# An antibody Fv against a DUF4404 family protein

The binder covers a helical face of the DUF4404 family protein from Actinomadura geliboluensis, where a hydrophobic patch lies beside acidic residues, and initially extends over the N-terminal segment. All structures and outcomes here are computed, and none has been tested experimentally.

Target sequence, possibly a single domain: MVENFNFHGQTTFINRPVDTVIQDFQNTHSALAGQEHLAELLRLVLSSADLPDEDKEEAANVIQGVAVDLDRAEPDQAAAKTKLEMLRTGLAQAADIAGPASTILASILGALGA

Starting Fv: VH: EVQLEESGPELVRPGTSVKISCKASGYTFTDYEMGWVKQRPGHGFEWIGDIDPYNGDTTNNEKFRGKAILTADTSSSTAYMQLSSLTSEDSAVYFCARIDNAGYFFAYWGQGTSVTVSS VL: DIVLTQAAFSNPVTLGASASISCRSSKSDLLIFSSFFFYWYLQKPGQSPQLLIYQVSNRYSGAPDRFSGSGSGTDFTLRISRVEAEDVGVYYCAQDRSNTLTFGGGTKLEIK

The predicted pose of the binder on its target:
């Protein structure tokens, strides 16, 4: 069982090497089916040239919240879907990643029966 | 039904400390973070901080660093906030509120604890 | 830190009329995700706050259909159609940005 996601106390993602952030995420959620899709989405966000740093931090926190929701002993699919829809709407505004992000999000939402 | 029951009103002197409790029921206490909020007449609400009762991790609003200490006791499903070095500025109603995992809003609030610091 | 600015009093309204309550955020840049963490709360006299709206425009379960929220960027509005006597109270906007939750100063709904 993973700890709750502390929304206000999130780990700062900018100014850290992206590969280190992704490896930490994958290690933390190594048992979660489909976590590699969330890791790919996190990489897109952190590597975007179109997202301001504050938006990168917020989006990365929402992605980590999805992983926490789904990695619970009893997965909270409703909370995860809510966050995934936030990401879908928000990331559509980042021209450099909107296409790939939409594809990944549709796959994750489809797997959850959305 | 989710309920948050806070401890009763406090009348205290400047320079002392007070500890407010917030007992949770109707849900698994460790599955949700607990937030704390200050309300003074004419000043609205100020977010104080959050605690994750699963592991005890806290995040405070910088304005309350050193003023408010958040703890939780999982065996009693109770969150606590200790306020130290009390001044008249600390006279307020203090709420605990459960943080939603989806929208991170406060849908469930305690009834509020009035703290009056009387010089 | 952001500041959320609300007028202390609404324009007085008669029962059954519509009311609007405005909230302005001090941060002027258009951050994509900051709108997703914008809320409206009502505190009726002698009660704890109750959540009305989250994500700018989504009504929380149990909030009457006559409440609606809108806005983007720095300007947000709560609208109350067909104001009822039980709507009396103070309305607070709240926004979560940069890991800090901020509340507006509150707007008291006045019925004439």

H: and L: mark the binder's heavy and light chains, each numbered sequentially. Residues without a prefix, such as histidine H8, belong to the target.

At the start, CDR-H1 and CDR-H2 meet the N-terminal segment, and CDR-H3 reaches F5, F7, A79, T82 and K83. CDR-L1 lies across the helices around D55 and M86, while CDR-L3 touches F7, H8 and E54. Each variant is made from and compared with the baseline, the best design so far.

## H:D52->T

H:D52->T is disfavored by the calculation. This CDR-H2 aspartate packs against N4 and hydrogen-bonds to its side chain and backbone, whereas threonine only grazes N4 and N6. H:Y104 also trades F5 and K83 for H8. The carboxylate probably helps hold the N-terminal segment in place.

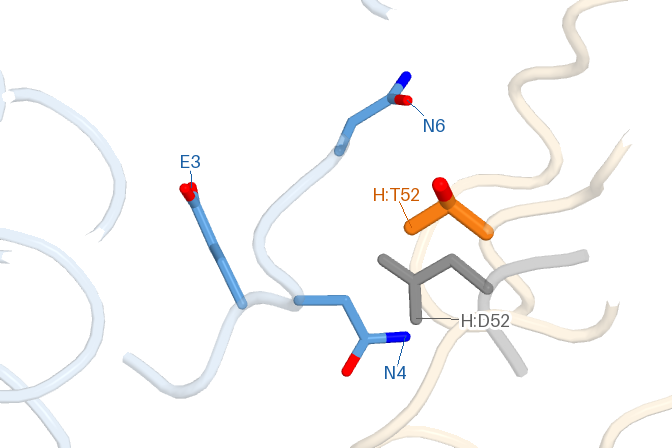
H:D52->T near E3, N4 and N6, with the old side chain gray, the new one orange and target residues blue. The close-ups each come from a single predicted structure, whose polar contacts are dashed; a bond that most other predictions lack is treated as absent in the text.

## L:I32->H

The predicted effect of L:I32->H is negative. In CDR-L1, isoleucine packs on G90 and Q93 and makes a backbone hydrogen bond to D55. Histidine keeps only Q93, neighboring L:F33 loses its own backbone bond to D55, and L:D29 approaches that like-charged residue. The polar ring seems to unseat the loop.

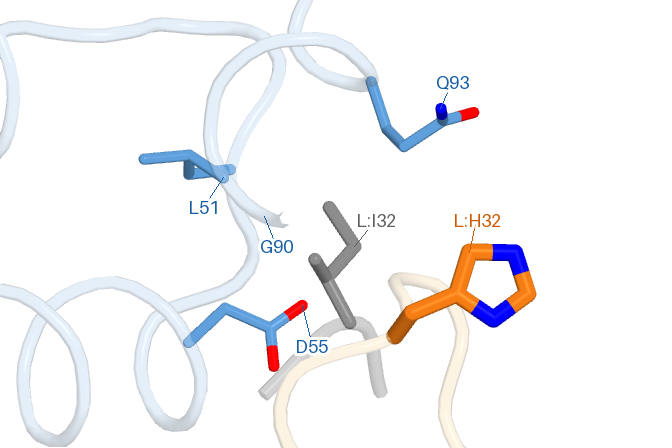
L:I32->H with L51, D55, G90 and Q93.

## H:G103->A + H:Y104->Q

H:G103->A + H:Y104->Q is far inferior by the score. In the baseline's CDR-H3, the glycine brushes M86 and the tyrosine packs on F5, F7 and K83. The variant cannot be placed reliably on the target. Losing the aromatic ring is a plausible cause, but the two mutations are not separated.

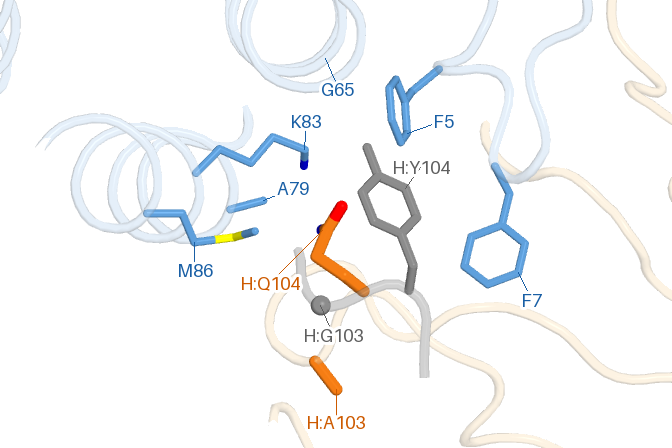
H:G103->A + H:Y104->Q with F5, F7, G65, A79, K83 and M86.

## H:N101->F

H:N101->F is predicted to bind much worse. This CDR-H3 asparagine hydrogen-bonds to K83 through its backbone, which phenylalanine could in principle also do, yet no dependable binding pose emerges. The large ring may fit poorly in these polar surroundings, though the original contact does not explain the result.

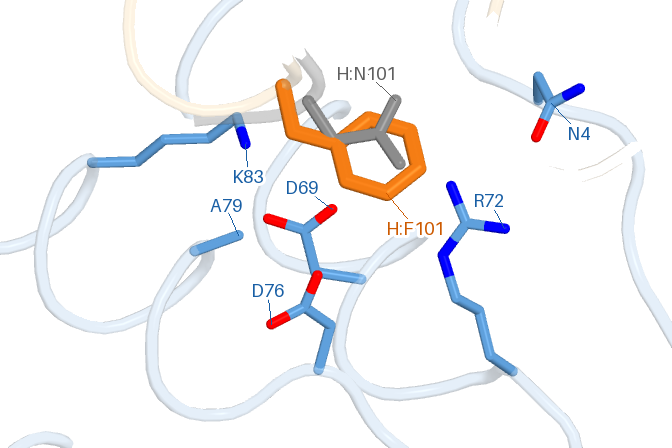
H:N101->F, overlaid on the baseline pose, with N4, D69, R72, D76, A79 and K83.

## H:D52->Y

The calculation strongly disfavors H:D52->Y. The aspartate's hydrogen bonds to N4 give way to a complex too uncertain to interpret. Like threonine, tyrosine removes the carboxylate, and its added bulk may account for the larger penalty.

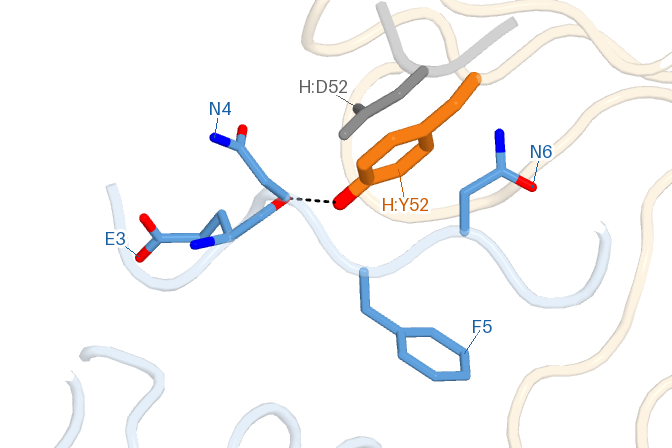
H:D52->Y with E3, N4, F5 and N6.

## L:T100->Q

L:T100->Q is computed to be about neutral, and the baseline stays. Both side chains make only marginal contact with H8, suggesting that this CDR-L3 position contributes little directly. L:L31 loses its packing on P52, E54 and D55 at no evident net cost.

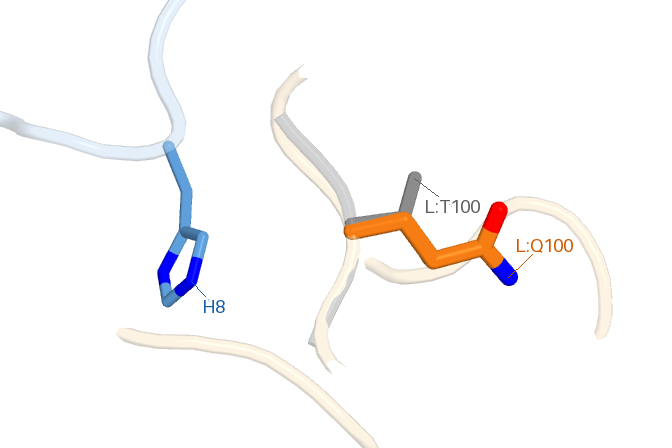
L:T100->Q beside H8.

## L:F33->W

L:F33->W is predicted to bind worse. This CDR-L1 phenylalanine sits among D55, E58, A59, L87, G90 and L91, with a backbone hydrogen bond to D55. Tryptophan reaches V62 and M86 but gives up that bond and L87, G90 and L91. L:F36, L:F37 and L:Q55 also lose packing, so the larger ring probably fits less deeply and displaces its neighbors.

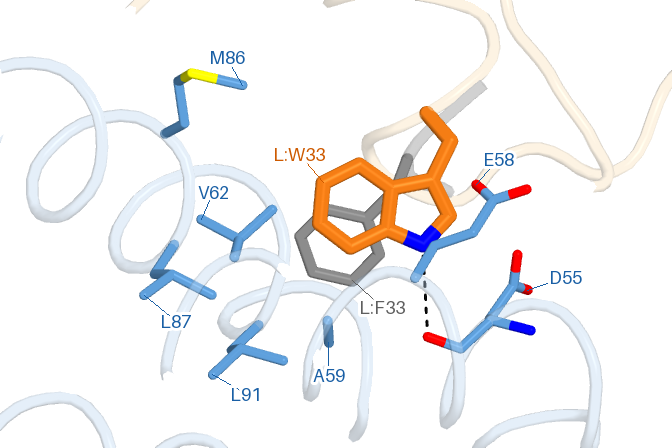
L:F33->W with D55, E58, A59, V62, M86, L87 and L91.

## L:L101->V

L:L101->V is inferior by the score. The CDR-L3 leucine only skims H8, and valine has no consistent target contact. Across the Fv, H:D52 loses its hydrogen bonds to N4 and H:T59 its packing on H8. The effect looks indirect, perhaps passed through the junction between the chains.

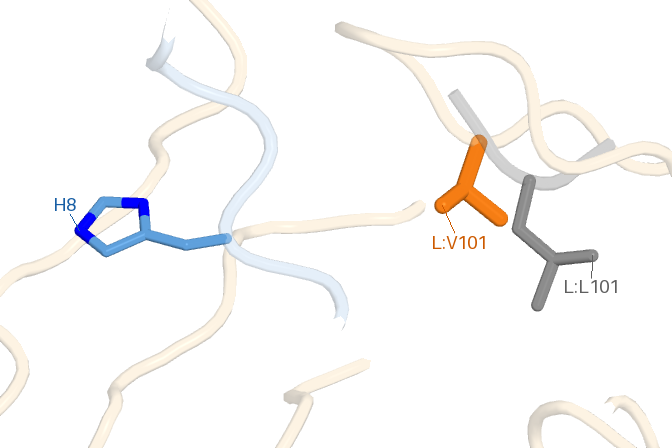
L:L101->V near H8.

## H:Y32->M

H:Y32->M is computed to be highly unfavorable. The CDR-H1 tyrosine hardly meets N4, yet with methionine the binder's placement becomes uncertain. So faint a contact cannot explain this; the ring may instead support the heavy-chain loops.

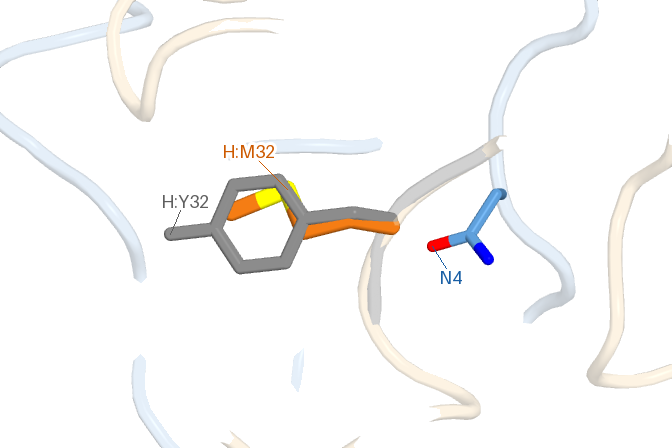
H:Y32->M, overlaid on the baseline pose, near N4.

## L:S98->L

L:S98->L is favored by the calculation and becomes the baseline. The CDR-L3 serine hydrogen-bonds to E54. Leucine instead packs against E54 and makes a backbone hydrogen bond to E58, while L:N99 gains bonds to N61 and the G9 backbone. L:Q55 loses contact with M86. Glutamate has a nonpolar stretch beneath its charge, and covering it plausibly helps, together with the new hydrogen bonds.

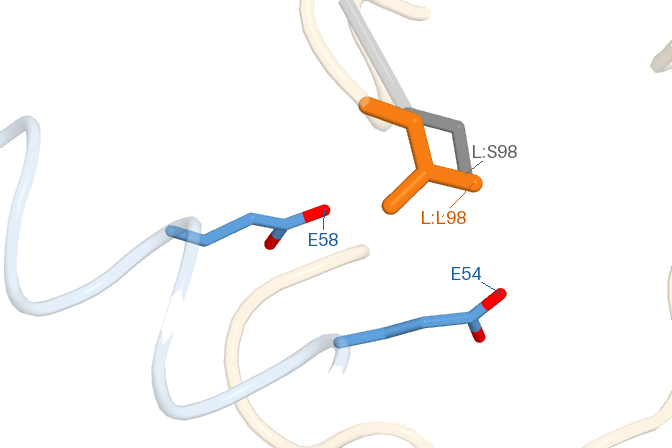
L:S98->L with E54 and E58.

## H:Y104->D

The predicted effect of H:Y104->D is negative. In this baseline, tyrosine packs on F7 and K83 and hydrogen-bonds to K83. Aspartate holds no lasting contact, despite the lysine's opposite charge, and H:T30, H:E33 and H:D52 lose hydrogen bonds to the N-terminal segment. As the earlier glutamine variant hints, the site seems to need the ring's reach and surface.

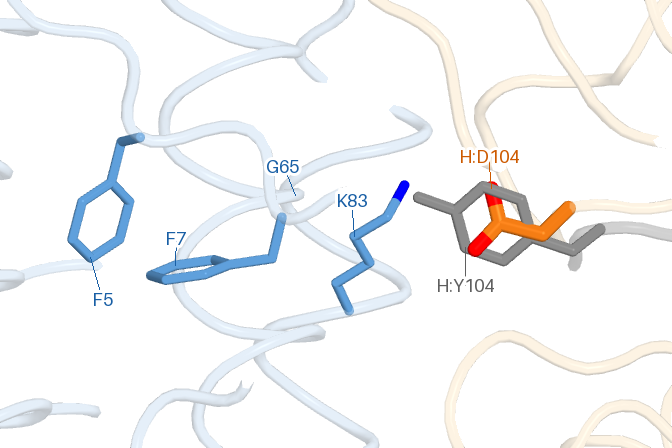
H:Y104->D with F5, F7, G65 and K83.

## H:Y54->F + H:N101->G

The calculation rates H:Y54->F + H:N101->G as strongly unfavorable. Locally, little changes: phenylalanine in CDR-H2 keeps the tyrosine's packing on M1 and E3 and adds V2, and glycine keeps the backbone bond to K83. Farther away, the links from L:F33 to D55, L:R97 to E54 and L:N99 to N61 disappear. Glycine may loosen CDR-H3, but neither mutation is tested alone.

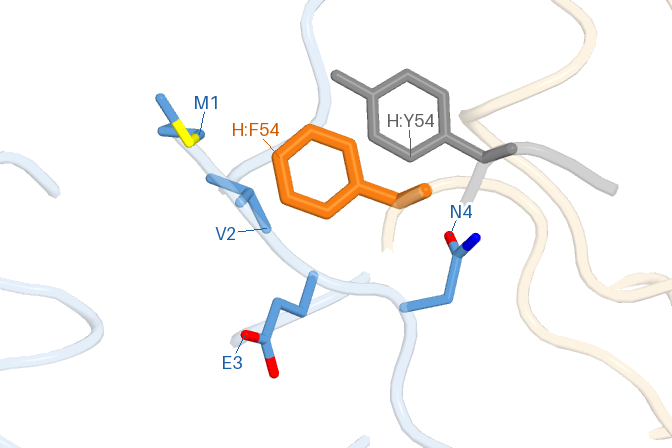
H:Y54->F with M1, V2, E3 and N4.

## H:D50->T

H:D50->T is disfavored by the calculation. The CDR-H2 aspartate packs on H8 and hydrogen-bonds to it; threonine retains only the packing. H:T59 gains bonds to the backbone of H8 and G9, but the L:F33 bond to D55 and the L:N99 bond to N61 are lost. In this pose, a carboxylate appears to be the better partner for the histidine.

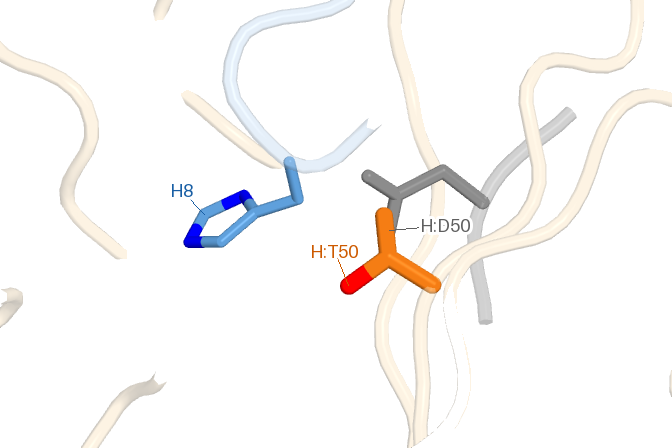
H:D50->T beside H8.

## H:Y54->G + L:D96->N

H:Y54->G + L:D96->N is superior by the score, and both mutations enter the baseline. The tyrosine's packing on M1 and E3 disappears, as do the CDR-L3 aspartate's packing on F7 and H8 and its hydrogen bond to H8. Neither replacement keeps a steady contact.

The binder shifts: H:T30 and H:E33 release N4, N6 and F7, while H:N101 hydrogen-bonds to D76 and L:L30 packs on E54 and E58. Letting go of the N-terminal segment may allow a better fit on the helices, though neither mutation can be credited individually.

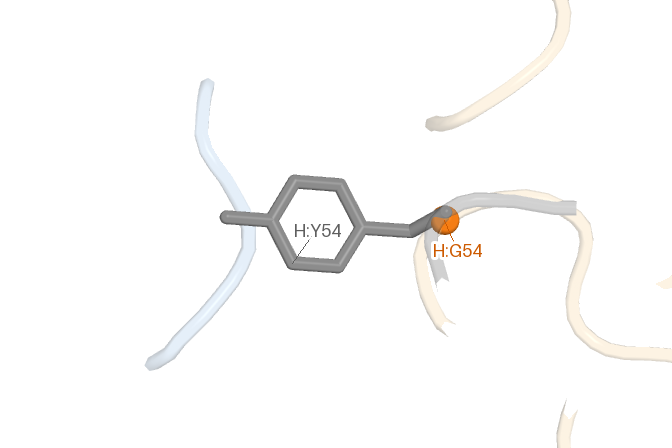
H:Y54->G, with the old binder overlaid on the new pose and no target residue close enough to be drawn.

## H:G103->F

H:G103->F is predicted to bind better and is carried forward. In the shifted pose, glycine makes no stable target contact, whereas phenylalanine packs on T82 and M86. The ring probably fills vacant space over the threonine methyl and the methionine side chain. The earlier alanine here came with another mutation and on a different baseline, so it does not show that glycine is required.

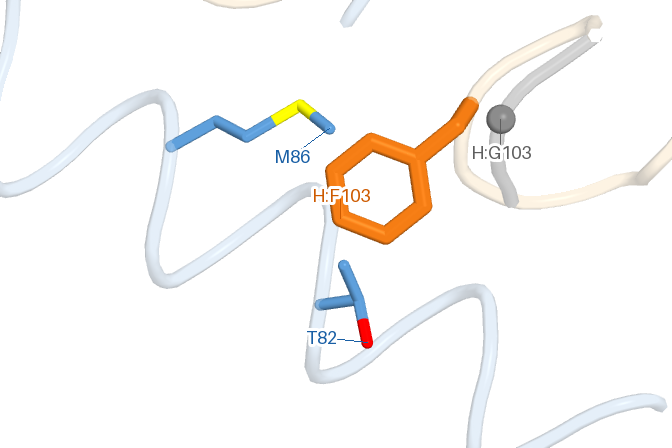
H:G103->F with T82 and M86.

## The resulting design

The best design carries H:Y54->G + H:G103->F + L:D96->N + L:S98->L. It is far superior to the start by the score, and its interface is modelled with confidence.

Final Fv: VH: EVQLEESGPELVRPGTSVKISCKASGYTFTDYEMGWVKQRPGHGFEWIGDIDPGNGDTTNNEKFRGKAILTADTSSSTAYMQLSSLTSEDSAVYFCARIDNAFYFFAYWGQGTSVTVSS VL: DIVLTQAAFSNPVTLGASASISCRSSKSDLLIFSSFFFYWYLQKPGQSPQLLIYQVSNRYSGAPDRFSGSGSGTDFTLRISRVEAEDVGVYYCAQNRLNTLTFGGGTKLEIK

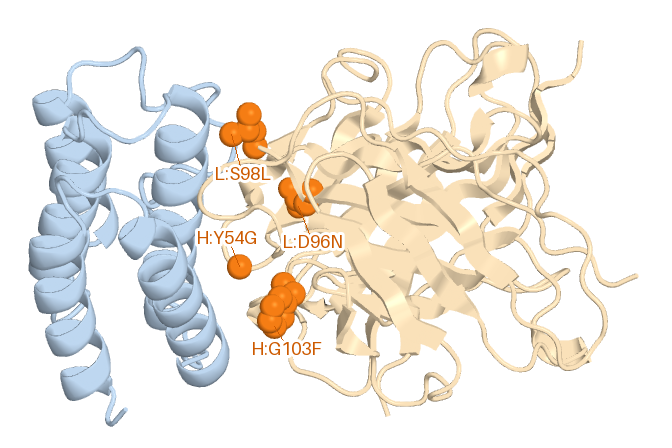
The whole final complex, with the target pale blue, the binder pale orange and side chains that differ from the start as orange spheres.

## What this target wants

The predictions favor hydrophobic coverage of the helical face around M86. L:F33 packs among E58, A59, V62, M86 and L87, joined at M86 by L:F36, L:F37 and H:F103. Phenylalanine suits L:33 and H:103, while aliphatic side chains suit the acidic edge: isoleucine at L:32 and leucine at L:98, alongside L:L30.

Polar contacts frame this patch. The CDR-L1 backbone bonds to D55, L:R97 forms a salt bridge with E54, H:N101 bonds to D76 and K83, and the ring of H:Y104 lies against K83. In the final pose, H:D52 pairs with R72, which also bonds to the backbone of H:T30 and H:D31. Contact with the N-terminal segment appears dispensable once this pose is reached.

The calculations argue against tryptophan at L:33, histidine at L:32, phenylalanine at H:101 and small polar residues at H:104, and against changes that break the backbone bonds to D55. They also favor keeping H:D50, H:D52, H:Y32 and L:L101, although the last two have almost no target contact. All of these substitutions precede the pose shift, so their penalties may differ in the final design.